# Nanobody substitutions at a helical surface of FAM136A

The target is protein FAM136A from Nannochloropsis gaditana, or possibly one domain of it. The site is almost entirely helical and mixes aliphatic side chains with many glutamines.

Target sequence: MTDPQARLQAAVTTCMDKLDRAYIRKLSKNAYSCMAACHDHSSYTSQDVQQCVGACSTGLQEINALISNELQYFQNRLQRCQQSCEDEVRDTQAKAGGGKPDPSQQAKLQGIYDKCVGKCVDTHLPLVNAMEAKLAGECKKRL

Starting nanobody: DVQLQASGGGSVQAGGSLRLSCVASQNIVKDYFMGWYRQVPGSQRERVALIVGKDIIYAGSVEGRFTISRDNAKNSIYLQMNNLKPEDSAVYYCRAYGLSSYWGQGTQVTVSS

Structure prediction before any mutation:
């Protein structure tokens, strides 16, 4: 269980690090520069400055929301795949006559489950590349 | 069989601070996406903060006021909540997710005006 989860975590971490280095840091720098410039207008009231500053982070907040939504979508897909693995175990139990398995049969069923979940990760890892490309495009729109 | 135990909630006056803790029963915090969510009765759970690898994502309503952190050695995550407002009142849940999704029981935060 930990090996498939660790492989998933590594792939997503690499994706987020690439987005951060290529785009997110630049978006953040632009937002802070924007906020600093809001304070250069001698004609602004205090409320005008506050409104100006608030507008500077809109693009970054939109990107953060998009990242969160893409991660949830990706996790939902993996969860459906993992649930299919639970069904495979249940079907295997039923084919063997059902009932409560002894420790040897439980170990066999655990092996079936672990192999199935490993395949879930393997087949869904390419979606991380699609997620990266989509998020990169959204970041570029806002640079 | 993963259990998440959230704690640290309580009552506080507006402008105050609280620190929430979430401890996992197994050594999973380093390998899962970790986060805090909150729920007001009658509403859906709202994302507050996420840790994704080395990156942290906050909801706009809490950015600058809340800080999520992780301690892999203690298998824990935390949420430092500063400058609390009445609208932050909710039950706060920690979550670990990846291949599976696990939720804590929740801890109540109440902010009085």
């Amino acid at each position: 269980m930990t090996d498939p989860q660790a492989r998933l975590q590594a792939a997503v971490t690499t994706c987020m690090d690439k987005l951060d280095r290529a785009y997110i840091r630049k978006l953040s720098k632009n937002a802070y520069s924007c906020m600093a410039a809001c304070h250069d207008h001698s004609s602004y009231t205090s409320q005008d400055v506050q409104q100006c500053v608030g507008a500077c982070s809109t693009g970054l907040q939109e990107i953060n929301a998009l990242i969160s939504n893409e991660l949830q979508y990706f996790q939902n897909r993996l969860q459906r795949c993992q649930q299919s693995c639970e069904d495979e175990v249940r079907d295997t139990q039923a084919k063997a006559g059902g009932g409560k398995p002894d420790p040897s049969q439980q170990a066999k069923l655990q092996g079936i489950y672990d192999k199935c979940v490993g395949k879930c990760v393997d087949t869904h890892l390419p979606l991380v590349n699609a997620m990266e490309a989509k998020l990169a495009g959204e970041c570029k729109k806002r640079l | 069989d993963v259990q998440l135990q959230a704690s640290g909630g309580g009552s506080v006056q507006a402008g105050g601070s609280l620190r929430l803790s979430c401890v996992a029963s197994q050594n999973i915090v380093k390998d899962y996406f970790m986060g805090w969510y909150r729920q007001v009765p009658g509403s859906q759970r709202e994302r507050v903060a996420l840790i994704v690898g080395k990156d942290i994502i906050y909801a706009g309503s809490v950015e600058g006021r809340f800080t999520i952190s992780r301690d892999n050695a203690k298998n824990s995550i935390y949420l430092q909540m500063n400058n609390l407002k009445p609208e932050d009142s909710a039950v706060y849940y920690c979550r670990a997710y990846g291949l599976s999704s696990y939720w804590g029981q929740g801890t109540q935060v109440t902010v009085s005006s």

All structures and outcomes described here are predictions from a structural model and have not been verified by experiment. Numbering is sequential along each chain and follows no antibody scheme. Each variant is built on, and compared with, the current lead, initially the starting nanobody.

## D55I

Binder Asp55, in CDR2, rests against target Met16, close to the like charge of target Asp20. Its replacement by isoleucine is computed to be favorable, and the variant becomes the current lead. Ile55 contacts both residues, probably preserving the packing while relieving charge repulsion. Elsewhere, the backbone of binder Gly60 gains a hydrogen bond to target Gln61, and binder Leu99 reaches target Leu8.

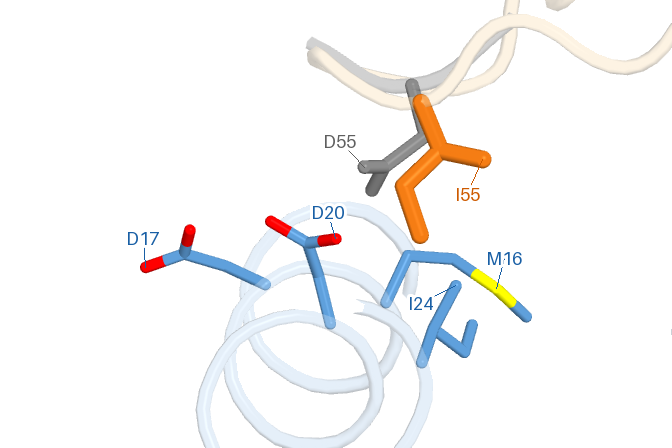
D55I near target Met16, Asp17, Asp20 and Ile24, with the old side chain in gray, the new one in orange and target residues in blue. Throughout, dashed lines are the polar contacts of just the one model drawn; the text goes by what most predictions agree on, which may be fewer bonds.

## V52A

In the current lead, Val52 of CDR2 lies against target Leu71. The alanine variant is predicted to bind more weakly and is dropped. Ala52 only grazes target Met16 and Leu71, suggesting that valine's extra carbons help cover this hydrophobic patch.

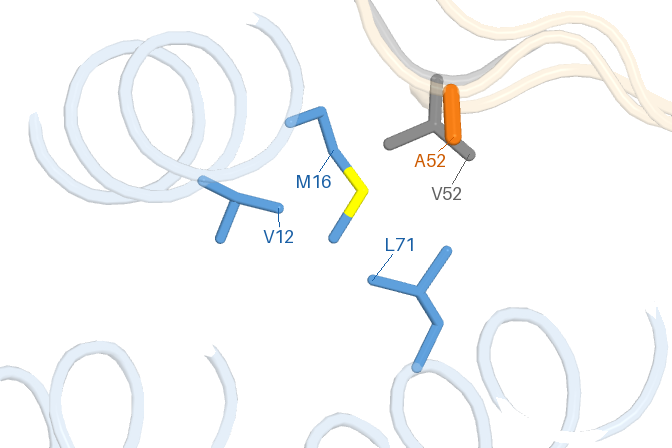
V52A with target Val12, Met16 and Leu71.

## S100N

Asparagine replaces Ser100, a CDR3 residue in marginal contact with target Gln75 and Gln82. Predicted binding is essentially unchanged, so serine stays. Asn100 engages these glutamines no more closely, and the loss of a contact between binder Leu50 and target Ser68 has no evident cost.

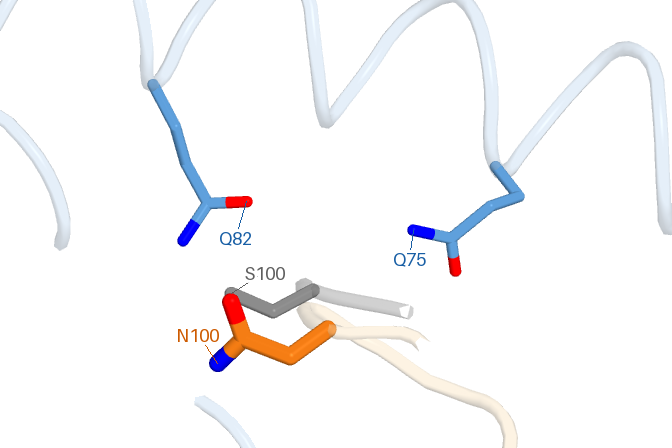
S100N beside target Gln75 and Gln82.

## I57L

Ile57 in CDR2 contacts target Asn64 and Ile67. Substitution with leucine is computed to be neutral and is not carried forward. Leu57 keeps both partners, so this surface seems indifferent to where the side chain branches. Binder Asp31 is also no longer near the like charge of target Asp3, without net benefit.

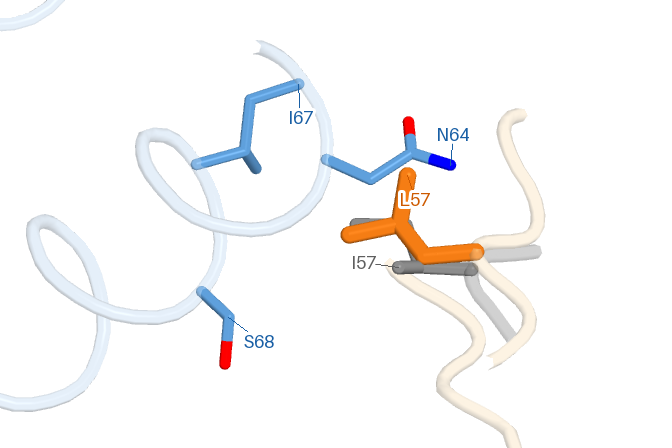
I57L with target Asn64, Ile67 and Ser68.

## Y32W

Tyr32 in CDR1, which leans on target Gln5, becomes tryptophan. By the model, this variant is far less likely to bind, and the current lead stands. Trp32 still meets Gln5, but the backbone hydrogen bond of binder Asp31 switches from target Gln5 to Gln9. Asp31 also leaves the vicinity of target Asp3, and binder Leu50 loses target Ser68. The larger ring may displace CDR1 along the helix.

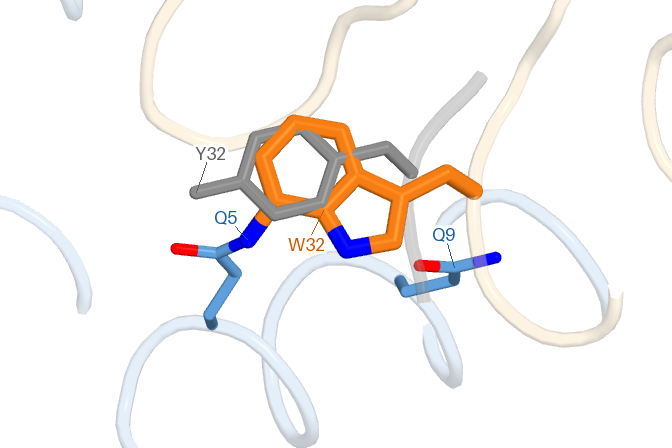
Y32W beside target Gln5 and Gln9.

## I55F/Y97I

This pair puts phenylalanine at binder Ile55, which touches target Met16 and Asp20, and isoleucine at CDR3 Tyr97, which touches target Gln75. The prediction is about level with the current lead, and neither substitution is kept. Phe55 adds target Ile24 and Ile67, and Ile97 retains Gln75, while binder Leu50 and Val52 lose target Ser68 and Leu71, respectively. Gains and losses may cancel, but the two substitutions cannot be judged separately.

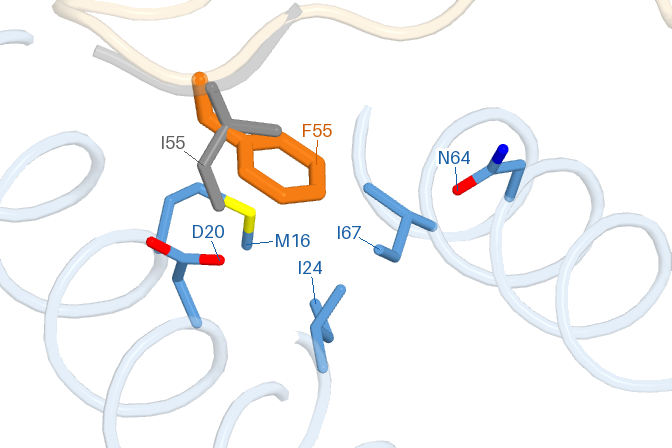
I55F among target Met16, Asp20, Ile24, Asn64 and Ile67.

## Y32S

Serine takes the place of binder Tyr32, the aromatic neighbor of target Gln5. The change is computed to be strongly unfavorable and is discarded. The model cannot place this variant reliably, so its contacts are unknown. Together with Y32W, the result suggests that the position suits a ring of about tyrosine's size.

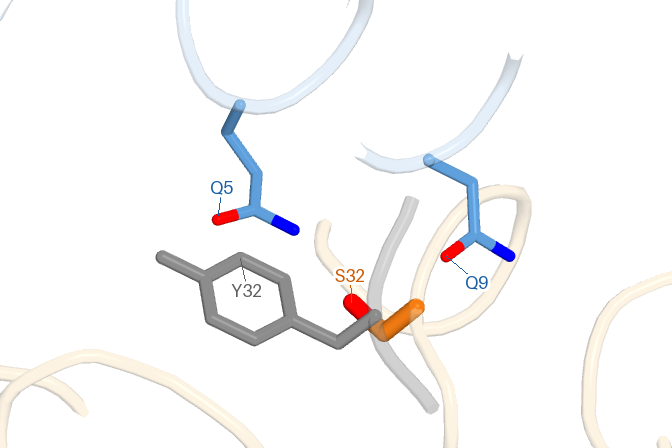
Y32S laid onto the current lead's pose, near target Gln5 and Gln9.

## D31Y

Asp31 in CDR1 sits near the like charge of target Asp3 and hydrogen-bonds through its backbone to target Gln5. With tyrosine here, the nanobody is predicted to bind more weakly, so aspartate remains. Tyr31 keeps the hydrogen bond, removes the charge pairing and contacts target Ala6, while binder Leu50 loses target Ser68. Neutral variants share that loss, so the contacts do not explain the result.

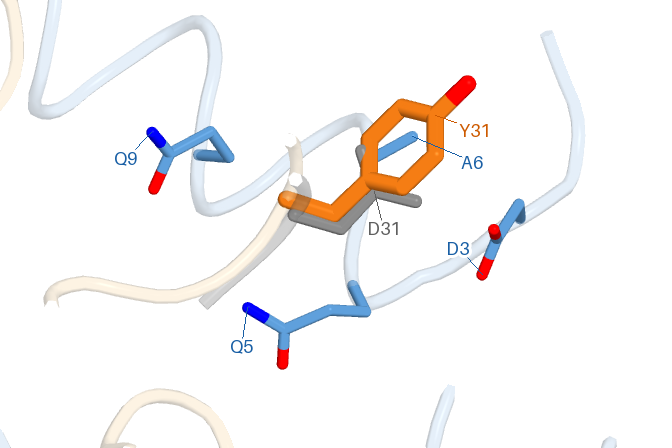
D31Y with target Asp3, Gln5, Ala6 and Gln9.

## L99R/S100Q

Arginine and glutamine replace adjacent CDR3 residues. Leu99 nestles among target Pro4, Gln5, Leu8, Leu78, Val117 and Val121, with a backbone hydrogen bond to Gln5, whereas Ser100 only skims target Gln75 and Gln82. The variant is much less likely to bind, by the model, and is set aside. No dependable binding geometry emerges. A charge in the largely nonpolar pocket is a plausible cause, although neither substitution is tested alone.

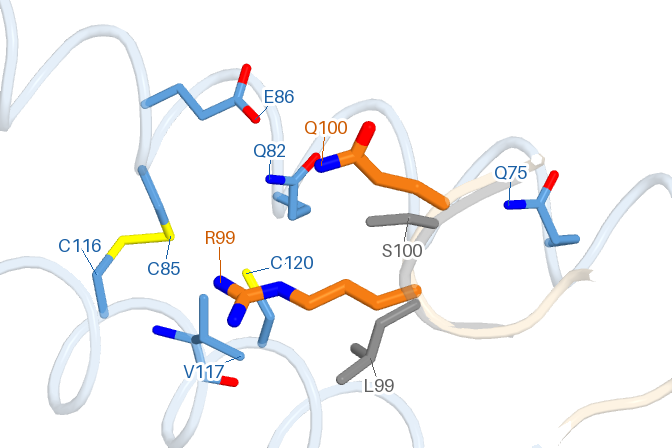
L99R/S100Q laid onto the current lead's pose, with target residues including Gln75, Gln82, Glu86 and Val117.

## L50H/G53L

In CDR2, Leu50 contacts target Ser68, and Gly53 lies just within reach of target Gln9 and Thr13. Changing them to histidine and leucine is computed to be highly unfavorable, and both are rejected. The modelled placement is uncertain. Leucine may crowd the helix or strain the loop, or histidine may fit poorly at position 50.

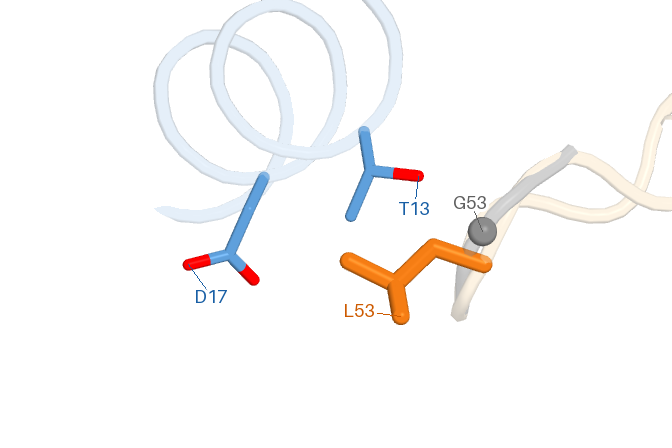
G53L near target Thr13 and Asp17.

## F33Y

Phe33 in CDR1 lies against target Gln9 and Val12. Tyrosine, which adds only a hydroxyl, is predicted to weaken binding and is not retained. Tyr33 keeps Val12 but loses Gln9. Binder Lys54 gains packing and a backbone hydrogen bond with target Asp17, while binder Leu50, Val52 and Gly60 lose target Ser68, Leu71 and Gln61, respectively. Accommodating the hydroxyl appears to shift the wider interface.

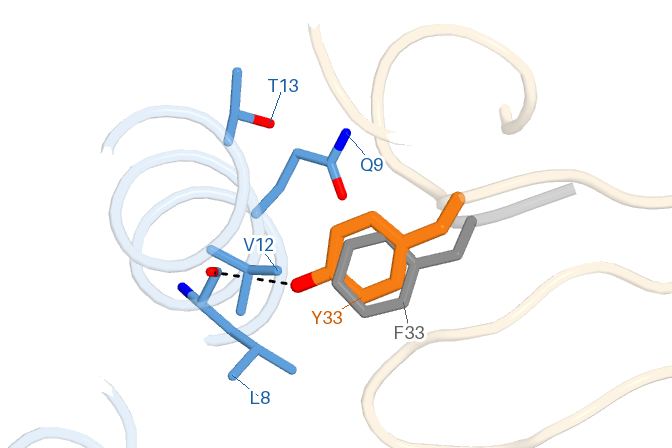
F33Y with target Leu8, Gln9, Val12 and Thr13.

## R95W

Arg95 in CDR3 forms hydrogen bonds with target Gln72 and Gln75. The tryptophan variant is predicted to bind far more weakly, leaving the current lead in place. Its bound arrangement is too uncertain to read. A rigid indole probably cannot reproduce arginine's reach and multiple hydrogen-bond donors.

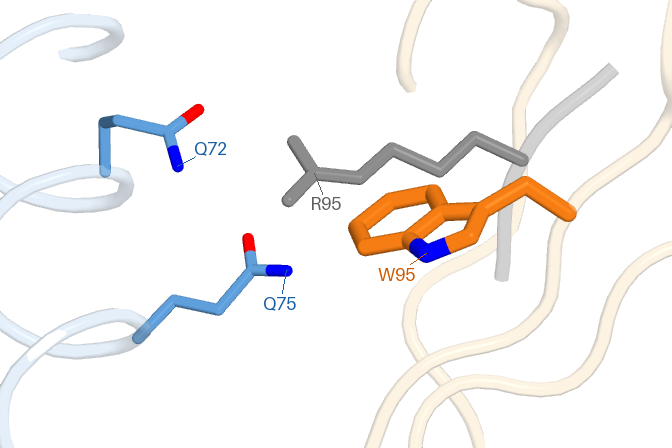
R95W beside target Gln72 and Gln75.

## L50Y/I55D

Binder Leu50, next to target Ser68, becomes tyrosine, while binder Ile55, on target Met16 and Asp20, reverts to aspartate. The model makes this variant far less likely to bind, and it is dropped. No reliable complex is obtained. Renewed repulsion from Asp20 would agree with the D55I result, and tyrosine's bulk may add a penalty of its own.

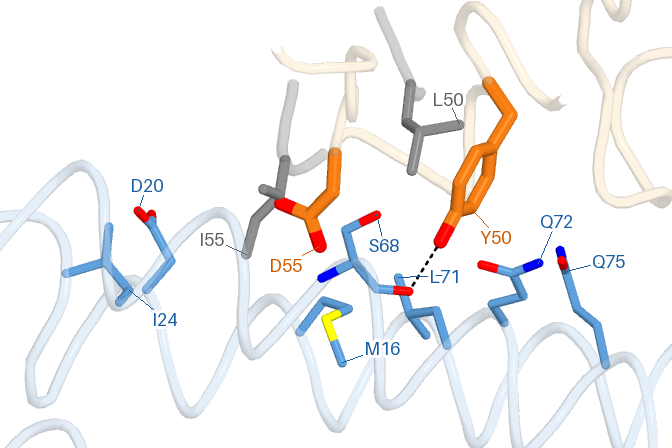
L50Y/I55D with target residues including Met16, Asp20, Ser68 and Leu71.

## Y97F/L99I

In CDR3, phenylalanine replaces Tyr97, which contacts target Gln75, and isoleucine replaces Leu99 in the pocket around target Pro4, Val117 and Val121. The pair is predicted to bind more tightly and becomes the current lead. Phe97 keeps Gln75. Ile99 retains those pocket residues, along with its packing and backbone hydrogen bond at target Gln5, and trades target Leu8 and Leu78 for Gln82. Better shape matching or removal of a hydroxyl may help, but neither substitution can be credited alone.

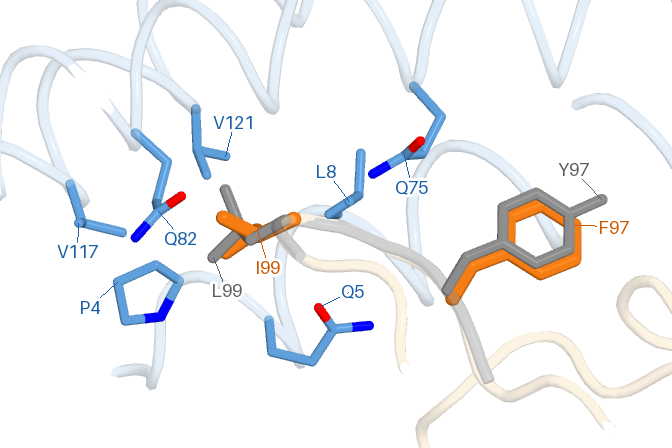
Y97F/L99I with target residues including Pro4, Gln5, Gln75, Gln82, Val117 and Val121.

## S100Y

Binder Ser100 still makes only glancing contact with target Gln75 and Gln82. Tyrosine here is computed to be favorable and joins the current lead. Tyr100 lies against Gln82 and hydrogen-bonds to target Tyr113. Binder Phe97 gains target Leu71, while framework Arg47 loses its hydrogen bond and packing with target Ser68. The long aromatic side chain apparently spans a gap that serine and asparagine cannot.

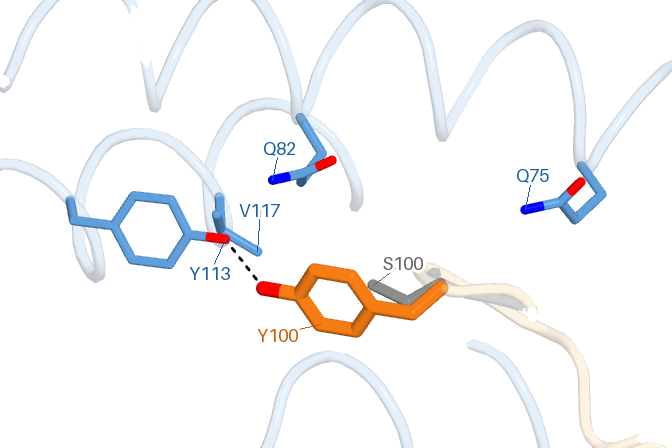
S100Y with target Gln75, Gln82, Tyr113 and Val117.

## D55I/Y97F/L99I/S100Y

The best design overall carries these four substitutions. By the model, it is far more likely to bind than the starting nanobody, and its interface is predicted with confidence.

Final nanobody: DVQLQASGGGSVQAGGSLRLSCVASQNIVKDYFMGWYRQVPGSQRERVALIVGKIIIYAGSVEGRFTISRDNAKNSIYLQMNNLKPEDSAVYYCRAFGIYSYWGQGTQVTVSS

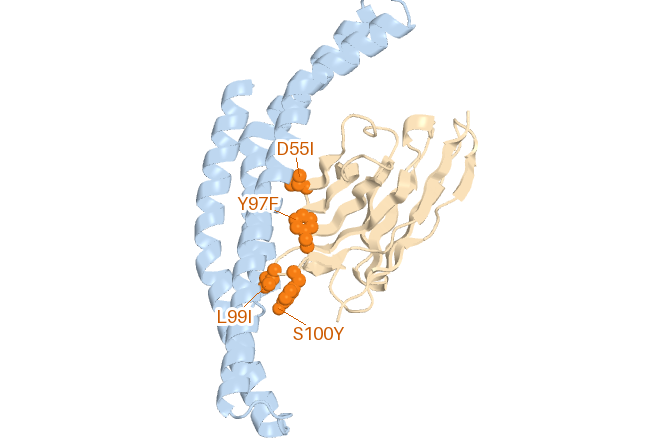
The final complex, with the target in pale blue, the binder in pale orange and the side chains of D55I/Y97F/L99I/S100Y as orange spheres.

## What the predictions favor

In CDR3, the predictions favor a branched aliphatic residue at 99 against target Pro4, Val117 and Val121, modelled best as isoleucine paired with binder Phe97. They also favor tyrosine at 100, reaching target Gln82 and Tyr113, and arginine at 95, hydrogen-bonded to target Gln72.

In CDR2, nonpolar side chains at 52, 55 and 57 suit the patch formed by target Met16, Ile67 and Leu71, with either isoleucine or leucine tolerated at 57. CDR1 fares best with its original Asp31, Tyr32 and Phe33 along the target's first helix.

The model argues against an acid at binder position 55 beside target Asp20, a shorter side chain at 52, a much larger or smaller one at 32, tyrosine at 31 or 33, and tryptophan at 95. Arginine at 99, histidine or tyrosine at 50, and leucine at 53 are also suspect, though each appears only in a double variant.